User: The target is a DUF2007 domain-containing protein from Bacteroidota.

Target sequence: MKNNWIKVFSTEDAYTAEILKQGLIESDIAAVVMNQRDSSYQTFGIVHILVHPDNIEKAEAYIRENNIA

Starting minibinder: SNNLSPEERAAADRRRKLMEVARLMNKHPDDVNRALRLAVSGEMSIDDAIDELSAKRMPEVRALLPDVADDVEEQMGDLLRSFYDRAVAAANQ

A model of the two together, with the target as the first chain:
């Protein structure tokens, strides 16, 4: 529960996901990129950025302040 | 380091551990994705999938970062379980 990593962003653009992940990490916010390609869909690009619950508010503020889309 | 309070040092250690988990997971996406697929499909229990990923990825962490390896392993398992729980919840919807 307290250690369940939370999705703070989803995108079909792997480049945007990588930029967000790197920006969070440079701001000392641990972030993981996870591709939720799981089965019969095949398309991808749906990529999620997850952070630890301790960092949710910081990550959401970063995303807001940097207009990540 | 000796100019940090015990509380500040503990917080810095937690951040360092979380950053190592992120580095590990982001560096080995194929291993992580395989573990998740096997667990979500039911071919392997989530506990066994975490153990297999740990056996594959933790020896390097223990060699390089012995002081935090147990905590890194725990957080990696929690991260993988978080993804598993979401996937199972979505399938039940």
């Amino acid at each position: 529960m307290k250690n369940n990593w939370i999705k703070v962003f989803s995108t079909e653009d792997a480049y945007t996901a990588e930029i967000l992940k790197q920006g969070l990490i440079e701001s000392d916010i641990a972030a993981v990129v996870m591709n939720q390609r799981d089965s019969s869909y095949q398309t991808f690009g749906i990529v999620h950025i997850l952070v630890h619950p301790d960092n949710i508010e910081k990550a959401e503020a970063y995303i807001r302040e940097n207009n990540i889309a | 380091s000796n100019n940090l309070s015990p509380e500040e040092r503990a917080a810095a250690d937690r951040r360092r551990k979380l950053m190592e988990v992120a580095r590990l997971m982001n560096k080995h996406p194929d291993d992580v994705n395989r573990a998740l697929r096997l667990a979500v499909s039911g071919e392997m229990s989530i506990d066994d999938a975490i153990d297999e990923l740990s056996a594959k990825r933790m020896p390097e962490v223990r060699a390089l970062l012995p002081d935090v390896a147990d905590d890194v392993e725990e957080q990696m398992g929690d991260l993988l379980r978080s993804f598993y729980d979401r996937a199972v919840a979505a399938a039940n919807q």

All structures and binding outcomes here are computed, with none measured experimentally.

In the first trial, is binding lost with the binder mutations p.Asn26Glu and p.Ser82Asp?

Reply: Yes, predicted binding declines sharply. Binder Asn26, in helix 1, originally hydrogen-bonds to the backbone of target Ala31 and Val33, while Ser82, in helix 4, only grazes the target. The variant has no reliable placement. Glutamate cannot donate hydrogen bonds as asparagine does, which may contribute.

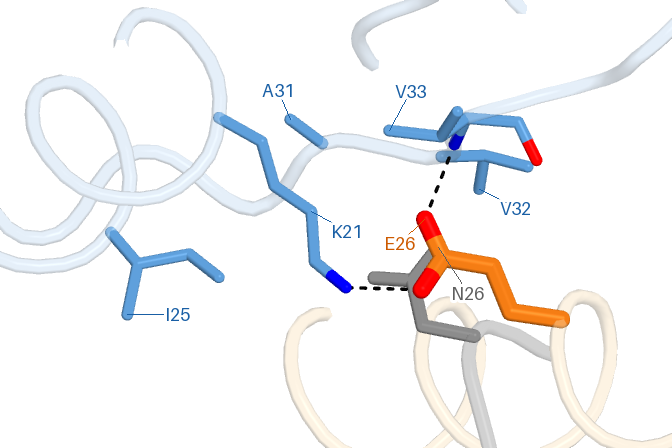
The p.Asn26Glu site, with the old side chain gray, the new orange, and target residues, including Ala31 and Val33, blue. These views use one predicted model apiece and draw its polar contacts as dashes; a bond that most other predictions lack is treated as absent in the text.

User: Do p.Leu18Lys, p.Asp78Pro and p.Phe83Met give the target a stronger partner?

Reply: No, a much weaker one is predicted, with no convincing complex. In the current lead, Leu18 rests against target His52, Asp78 hydrogen-bonds to target Asn3, and Phe83 meets target Met34 and Leu50. Altered hydrophobic packing and a proline within helix 4 could both hurt.

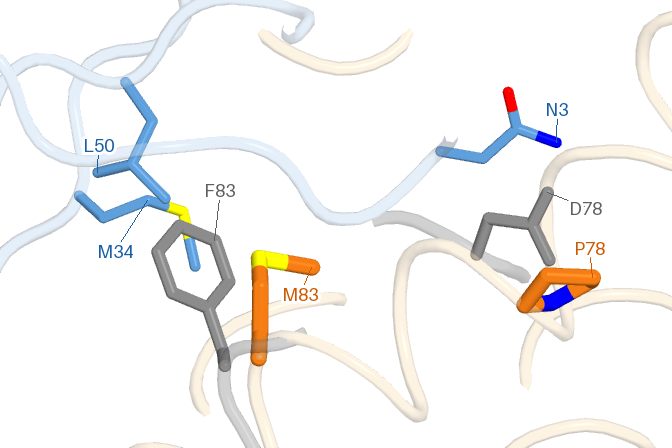
Mutations p.Phe83Met and p.Asp78Pro, overlaid on the earlier pose, with target Asn3, Met34 and Leu50.

User: What happens when the binder carries p.Asp78Pro and p.Ser82Phe?

Reply: Modelled binding deteriorates. Phe82 reaches target Lys7 and Leu50, but Pro78 touches target Asn3 without hydrogen-bonding, and binder Arg86 loses its bond to the backbone of target Trp5. Proline may distort helix 4 enough to outweigh the new contacts.

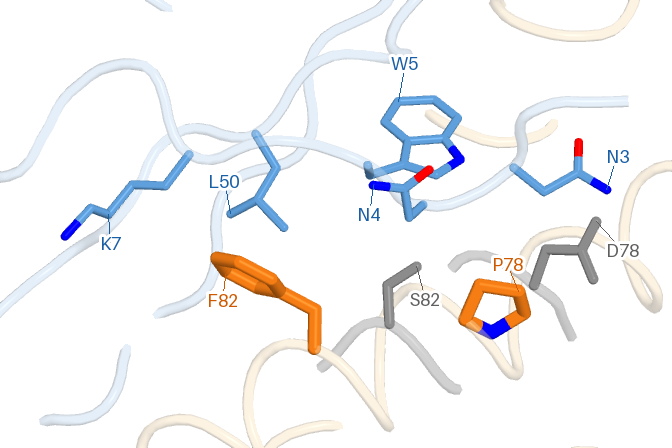
Mutations p.Ser82Phe and p.Asp78Pro with target Asn3, Trp5, Lys7 and Leu50.

User: Are p.Arg14Gln and p.Phe83Tyr tolerated without loss of affinity?

Reply: Yes, predicted affinity even improves, and this becomes the current lead. Gln14, in helix 1, hydrogen-bonds to target Asp54, where arginine had no lasting contact. Tyr83 keeps its ring against target Met34 and Leu50, reaches His48 and hydrogen-bonds to Gln36, presumably through its added hydroxyl. Either mutation could explain the gain.

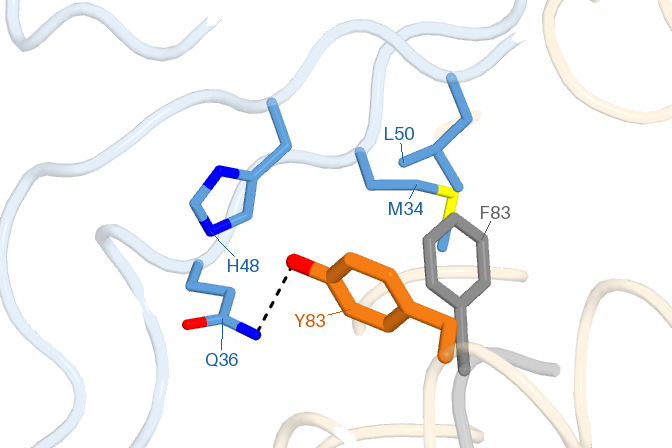
Mutation p.Phe83Tyr with target Met34, Gln36, His48 and Leu50.

User: Is the target bound less tightly after p.Asn26Asp and p.Gln75Phe?

Reply: Yes, far less tightly in the model. Asp26 trades the backbone hydrogen bonds for a salt bridge with target Lys21, but also sits near the negative target Glu18. Phe75 touches target Asn3 as glutamine did, while binder Val32 and Tyr83 leave target Met34 and Leu50, respectively. The salt bridge seems a poor substitute for the neutral amide's bonds.

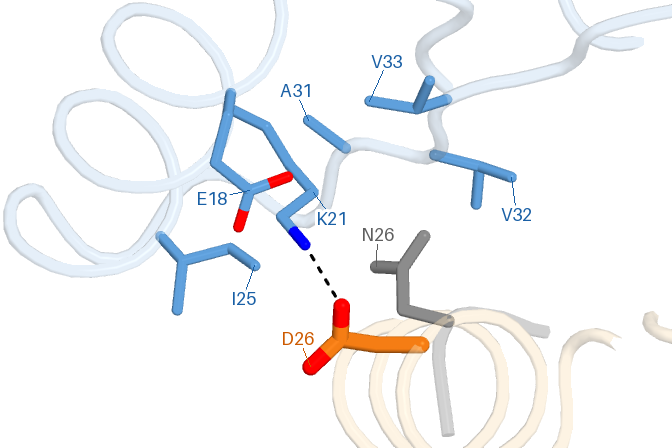
Mutation p.Asn26Asp with target Glu18, Lys21, Ala31 and Val33.

User: Describe the change in predicted affinity from p.Leu18His, p.Asn26Asp and p.Gln75Arg.

Reply: Predicted affinity falls steeply, and the binder's position is uncertain. Losing the Asn26 amide is again a suspect, though the side chains meeting target His52 and Asn3 change too.

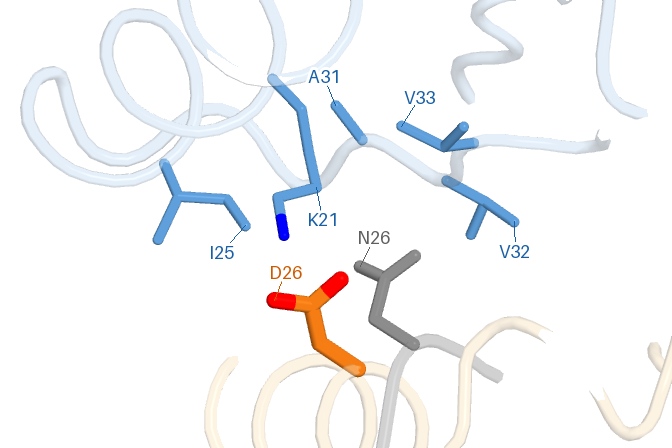
Mutation p.Asn26Asp, overlaid on the earlier pose, with target Lys21, Ala31 and Val33.

User: Is binding lost with p.Gln14Phe, p.Met19Trp and p.Tyr83Gln?

Reply: Yes, computed binding declines greatly, and the binder docks differently. Met19 lay against target Ile25, Asp28 and Ala30, whereas Trp19 meets a patch including target Leu20, Tyr62 and Ile63. Position 14 moves from target Asp54 to Glu26, and Gln83 only skims the surface. Added bulk on helix 1 and the missing ring at 83 may disfavor the original fit.

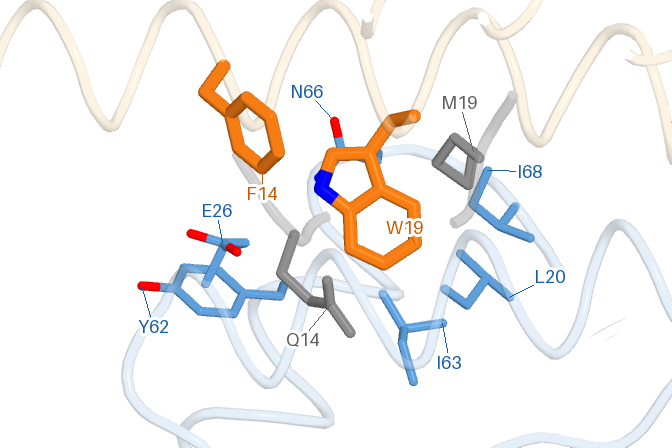
Mutations p.Met19Trp and p.Gln14Phe, with the old binder overlaid on the new pose, beside target Leu20, Glu26, Tyr62 and Ile63.

User: Do p.Arg15Phe and p.Leu79Glu make a stronger partner than the current lead?

Reply: No, a far weaker one is expected, with no dependable binding mode. The mutations remove Arg15's salt bridge with target Asp28 and put a charge where Leu79 nestled against target Trp5 and Val32. Burying a carboxylate there is probably costly.

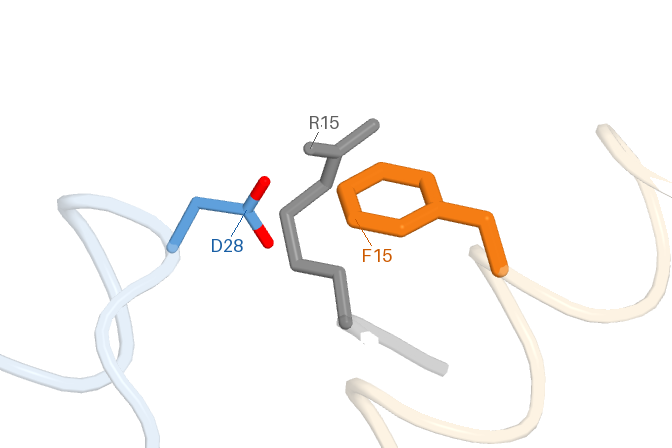
Mutation p.Arg15Phe, overlaid on the earlier pose, with target Asp28.

User: What happens to binding with p.Val40Ile and p.Ala87Glu?

Reply: Predicted binding improves, and both mutations join the current lead. Glu87, in helix 4, forms a salt bridge with target Lys7, where alanine had no stable contact, and binder Ser82 gains a hydrogen bond to target Asn4. Ile40, in helix 2, loses valine's contact with target Tyr41. The charge pairing is a plausible cause, but is not tested alone.

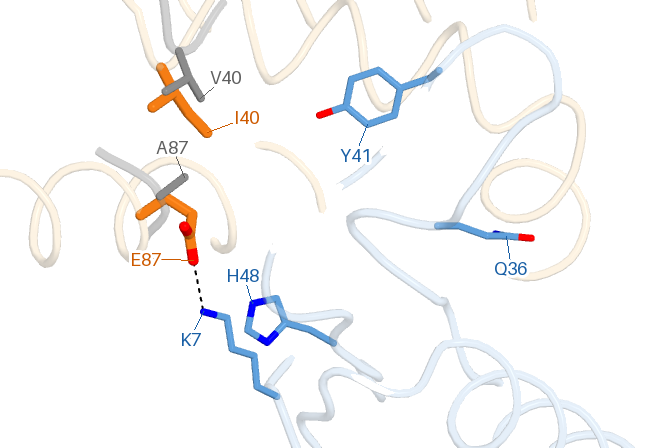
Mutations p.Ala87Glu and p.Val40Ile with target Lys7, Gln36, Tyr41 and His48.

User: Are p.Val21Ile, p.Arg37Leu and p.Leu79Trp tolerated?

Reply: No, much predicted affinity is lost. Ile21 still touches target Trp5, and position 37 stays uninvolved. Trp79 keeps target Trp5 but loses Val32, and the binder's links to target Lys7 and Asn4 break. Tryptophan may be too bulky here, displacing helix 4.

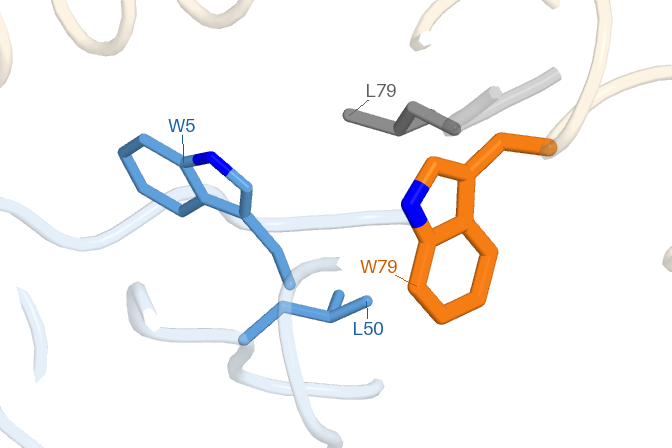
Mutation p.Leu79Trp, with the old binder overlaid on the new pose, beside target Trp5 and Leu50.

User: Is the target held less tightly after p.Ala22Leu, p.Asn26Tyr and p.Ser82Tyr?

Reply: Yes, much less tightly by prediction, and no trustworthy arrangement emerges. In the current lead, Ala22 sits against target Ala30, while Asn26 and Ser82 hydrogen-bond to the target backbone. Larger side chains probably crowd these close approaches.

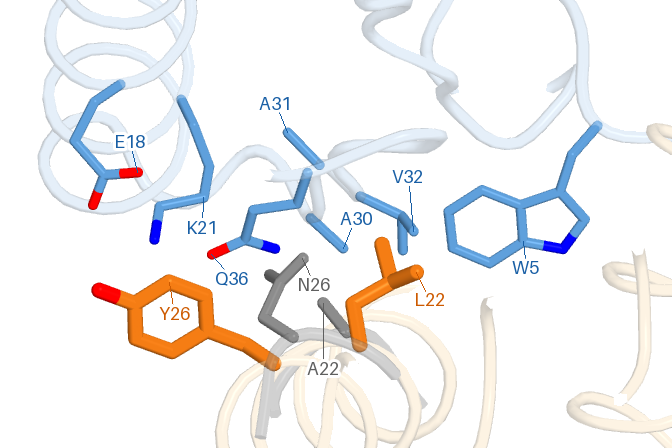
Mutations p.Asn26Tyr and p.Ala22Leu, overlaid on the earlier pose, with target Lys21, Ala30, Ala31 and Val32.

User: Describe how predicted affinity changes with p.Pro29Ile, p.Asp78Ser and p.Leu79His.

Reply: Predicted affinity drops heavily, leaving the complex ill-defined. Pro29 only brushed target Gln36, whereas Asp78 bonded to target Asn3 and Leu79 covered target Trp5 and Val32. Histidine may be too polar for that hydrophobic patch.

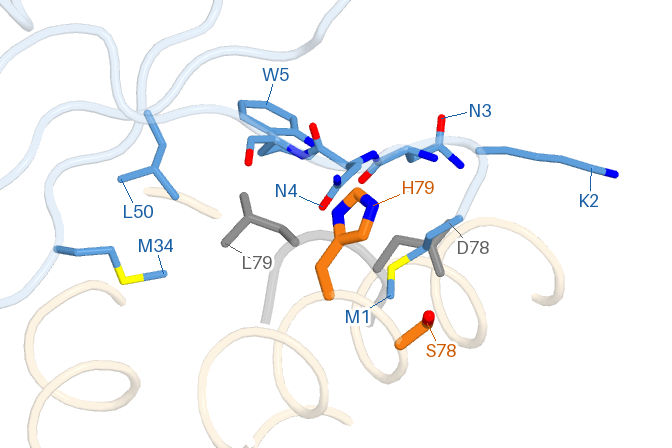
Mutations p.Leu79His and p.Asp78Ser, overlaid on the earlier pose, with target Asn3, Trp5, Met34 and Leu50.

User: Is binding lost with p.Leu18Gln and p.Asn26Ile?

Reply: Yes, modelled binding declines severely, without a credible docking. Glutamine makes the side chain facing target His52 polar, and isoleucine cannot reproduce asparagine's hydrogen bonds to target Ala31 and Val33. Either mismatch could be responsible.

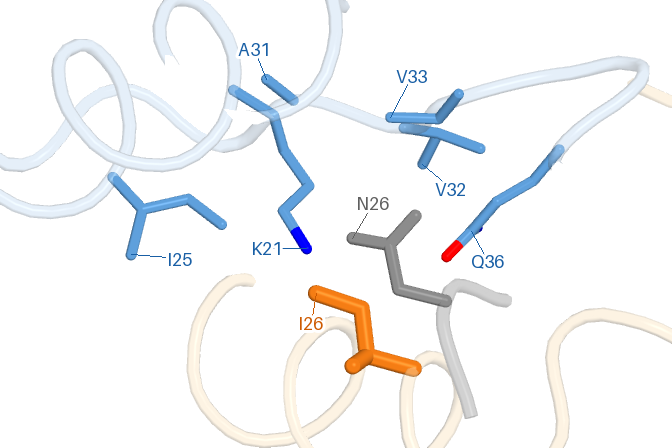
Mutation p.Asn26Ile, overlaid on the earlier pose, with target Ala31, Val32 and Val33.

User: Do p.Leu18Ile, p.Pro29Val and p.Glu87Asn give the target a stronger partner?

Reply: No, a weaker one is predicted. Ile18 retains target His52 and adds Trp5, while Val29 remains peripheral. Asn87 touches target Gln36 but forfeits the salt bridge with target Lys7, and binder Ser82 loses packing against target Asn4. These losses may outweigh the added contact.

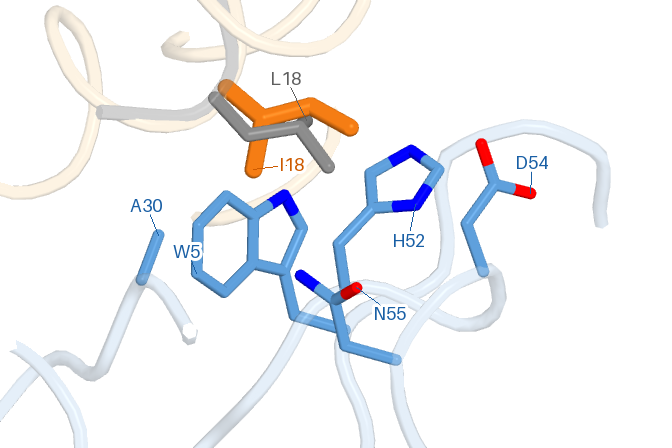
Mutation p.Leu18Ile with target Trp5, Ala30 and His52.

User: What happens when the binder carries p.Gln75Leu and p.Asp78Leu?

Reply: Computed binding stays about level, so the current lead is unchanged. Both leucines still touch target Asn3, although the hydrogen bonds from binder positions 78 and 82 to target Asn3 and Asn4 disappear. Those bonds appear dispensable, or are offset by packing.

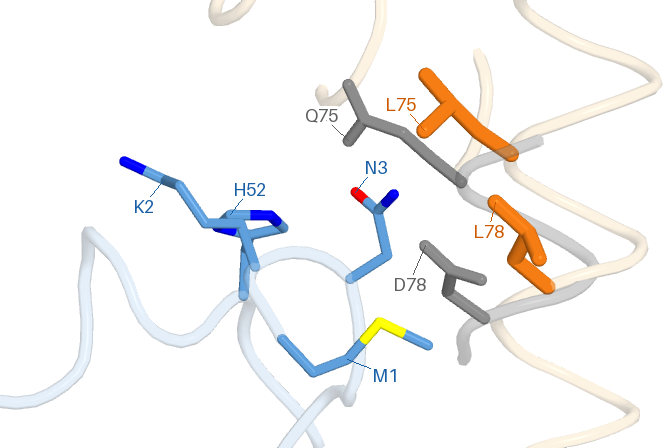
Mutations p.Asp78Leu and p.Gln75Leu with target Met1, Lys2, Asn3 and His52.

User: Are p.His28Phe, p.Gln75Leu and p.Leu79Phe tolerated without loss of affinity?

Reply: Yes, predicted affinity even rises, and all three are kept. Phe79 holds target Trp5 and Val32 and extends to Met34 and Leu50. Leu75 still meets target Asn3, and binder loop residue 28 makes no persistent contact before or after. Fuller hydrophobic packing probably explains the gain, despite Glu87 losing its salt bridge and binder Arg86 approaching the likewise positive target Lys7.

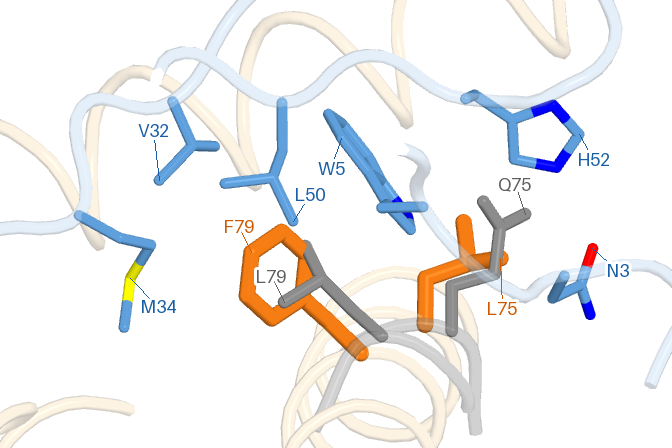
Mutations p.Leu79Phe and p.Gln75Leu with target Asn3, Trp5, Val32, Met34 and Leu50.

User: Which design is best overall, and what does this target want?

Reply: The current lead, carrying p.Arg14Gln, p.His28Phe, p.Val40Ile, p.Gln75Leu, p.Leu79Phe, p.Phe83Tyr and p.Ala87Glu, is predicted to bind far better than the start, with a confidently modelled interface.

Final sequence: SNNLSPEERAAADQRRKLMEVARLMNKFPDDVNRALRLAISGEMSIDDAIDELSAKRMPEVRALLPDVADDVEELMGDFLRSYYDREVAAANQ

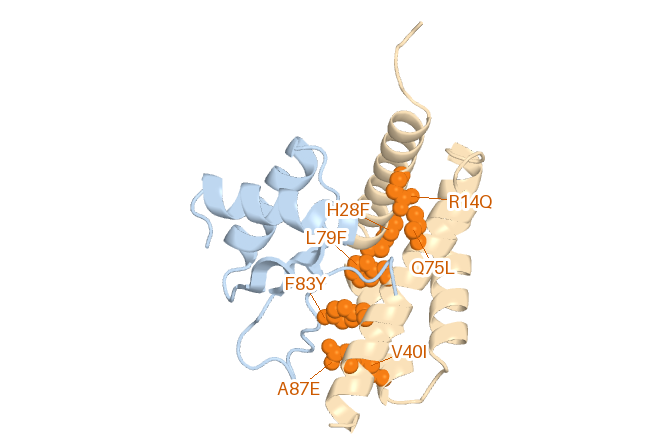
The final complex, with the target pale blue, the binder pale orange and side chains differing from the start as orange spheres.

The predictions favor an interface carried mainly by binder helices 1 and 4, though each preference is an inference because every trial combines mutations.

On helix 4, they favor aromatic rings over target Trp5, Val32, Met34 and Leu50: phenylalanine at 79 and tyrosine at 83, which also hydrogen-bonds to target Gln36. Binder positions 75 and 78 accept leucine. Glutamate at 87 may help, although its salt bridge does not persist.

On helix 1, they favor Asn26 for bonding to the target backbone, Arg15 opposite target Asp28, hydrophobic Leu18 against target His52, Met19 against target Ile25 and Ala30, and a small Ala22.

They disfavor replacing the binder's Asn26, polar residues at 18, extra bulk at 19, 22 or 82, proline at 78, and a charged, polar or oversized side chain at 79.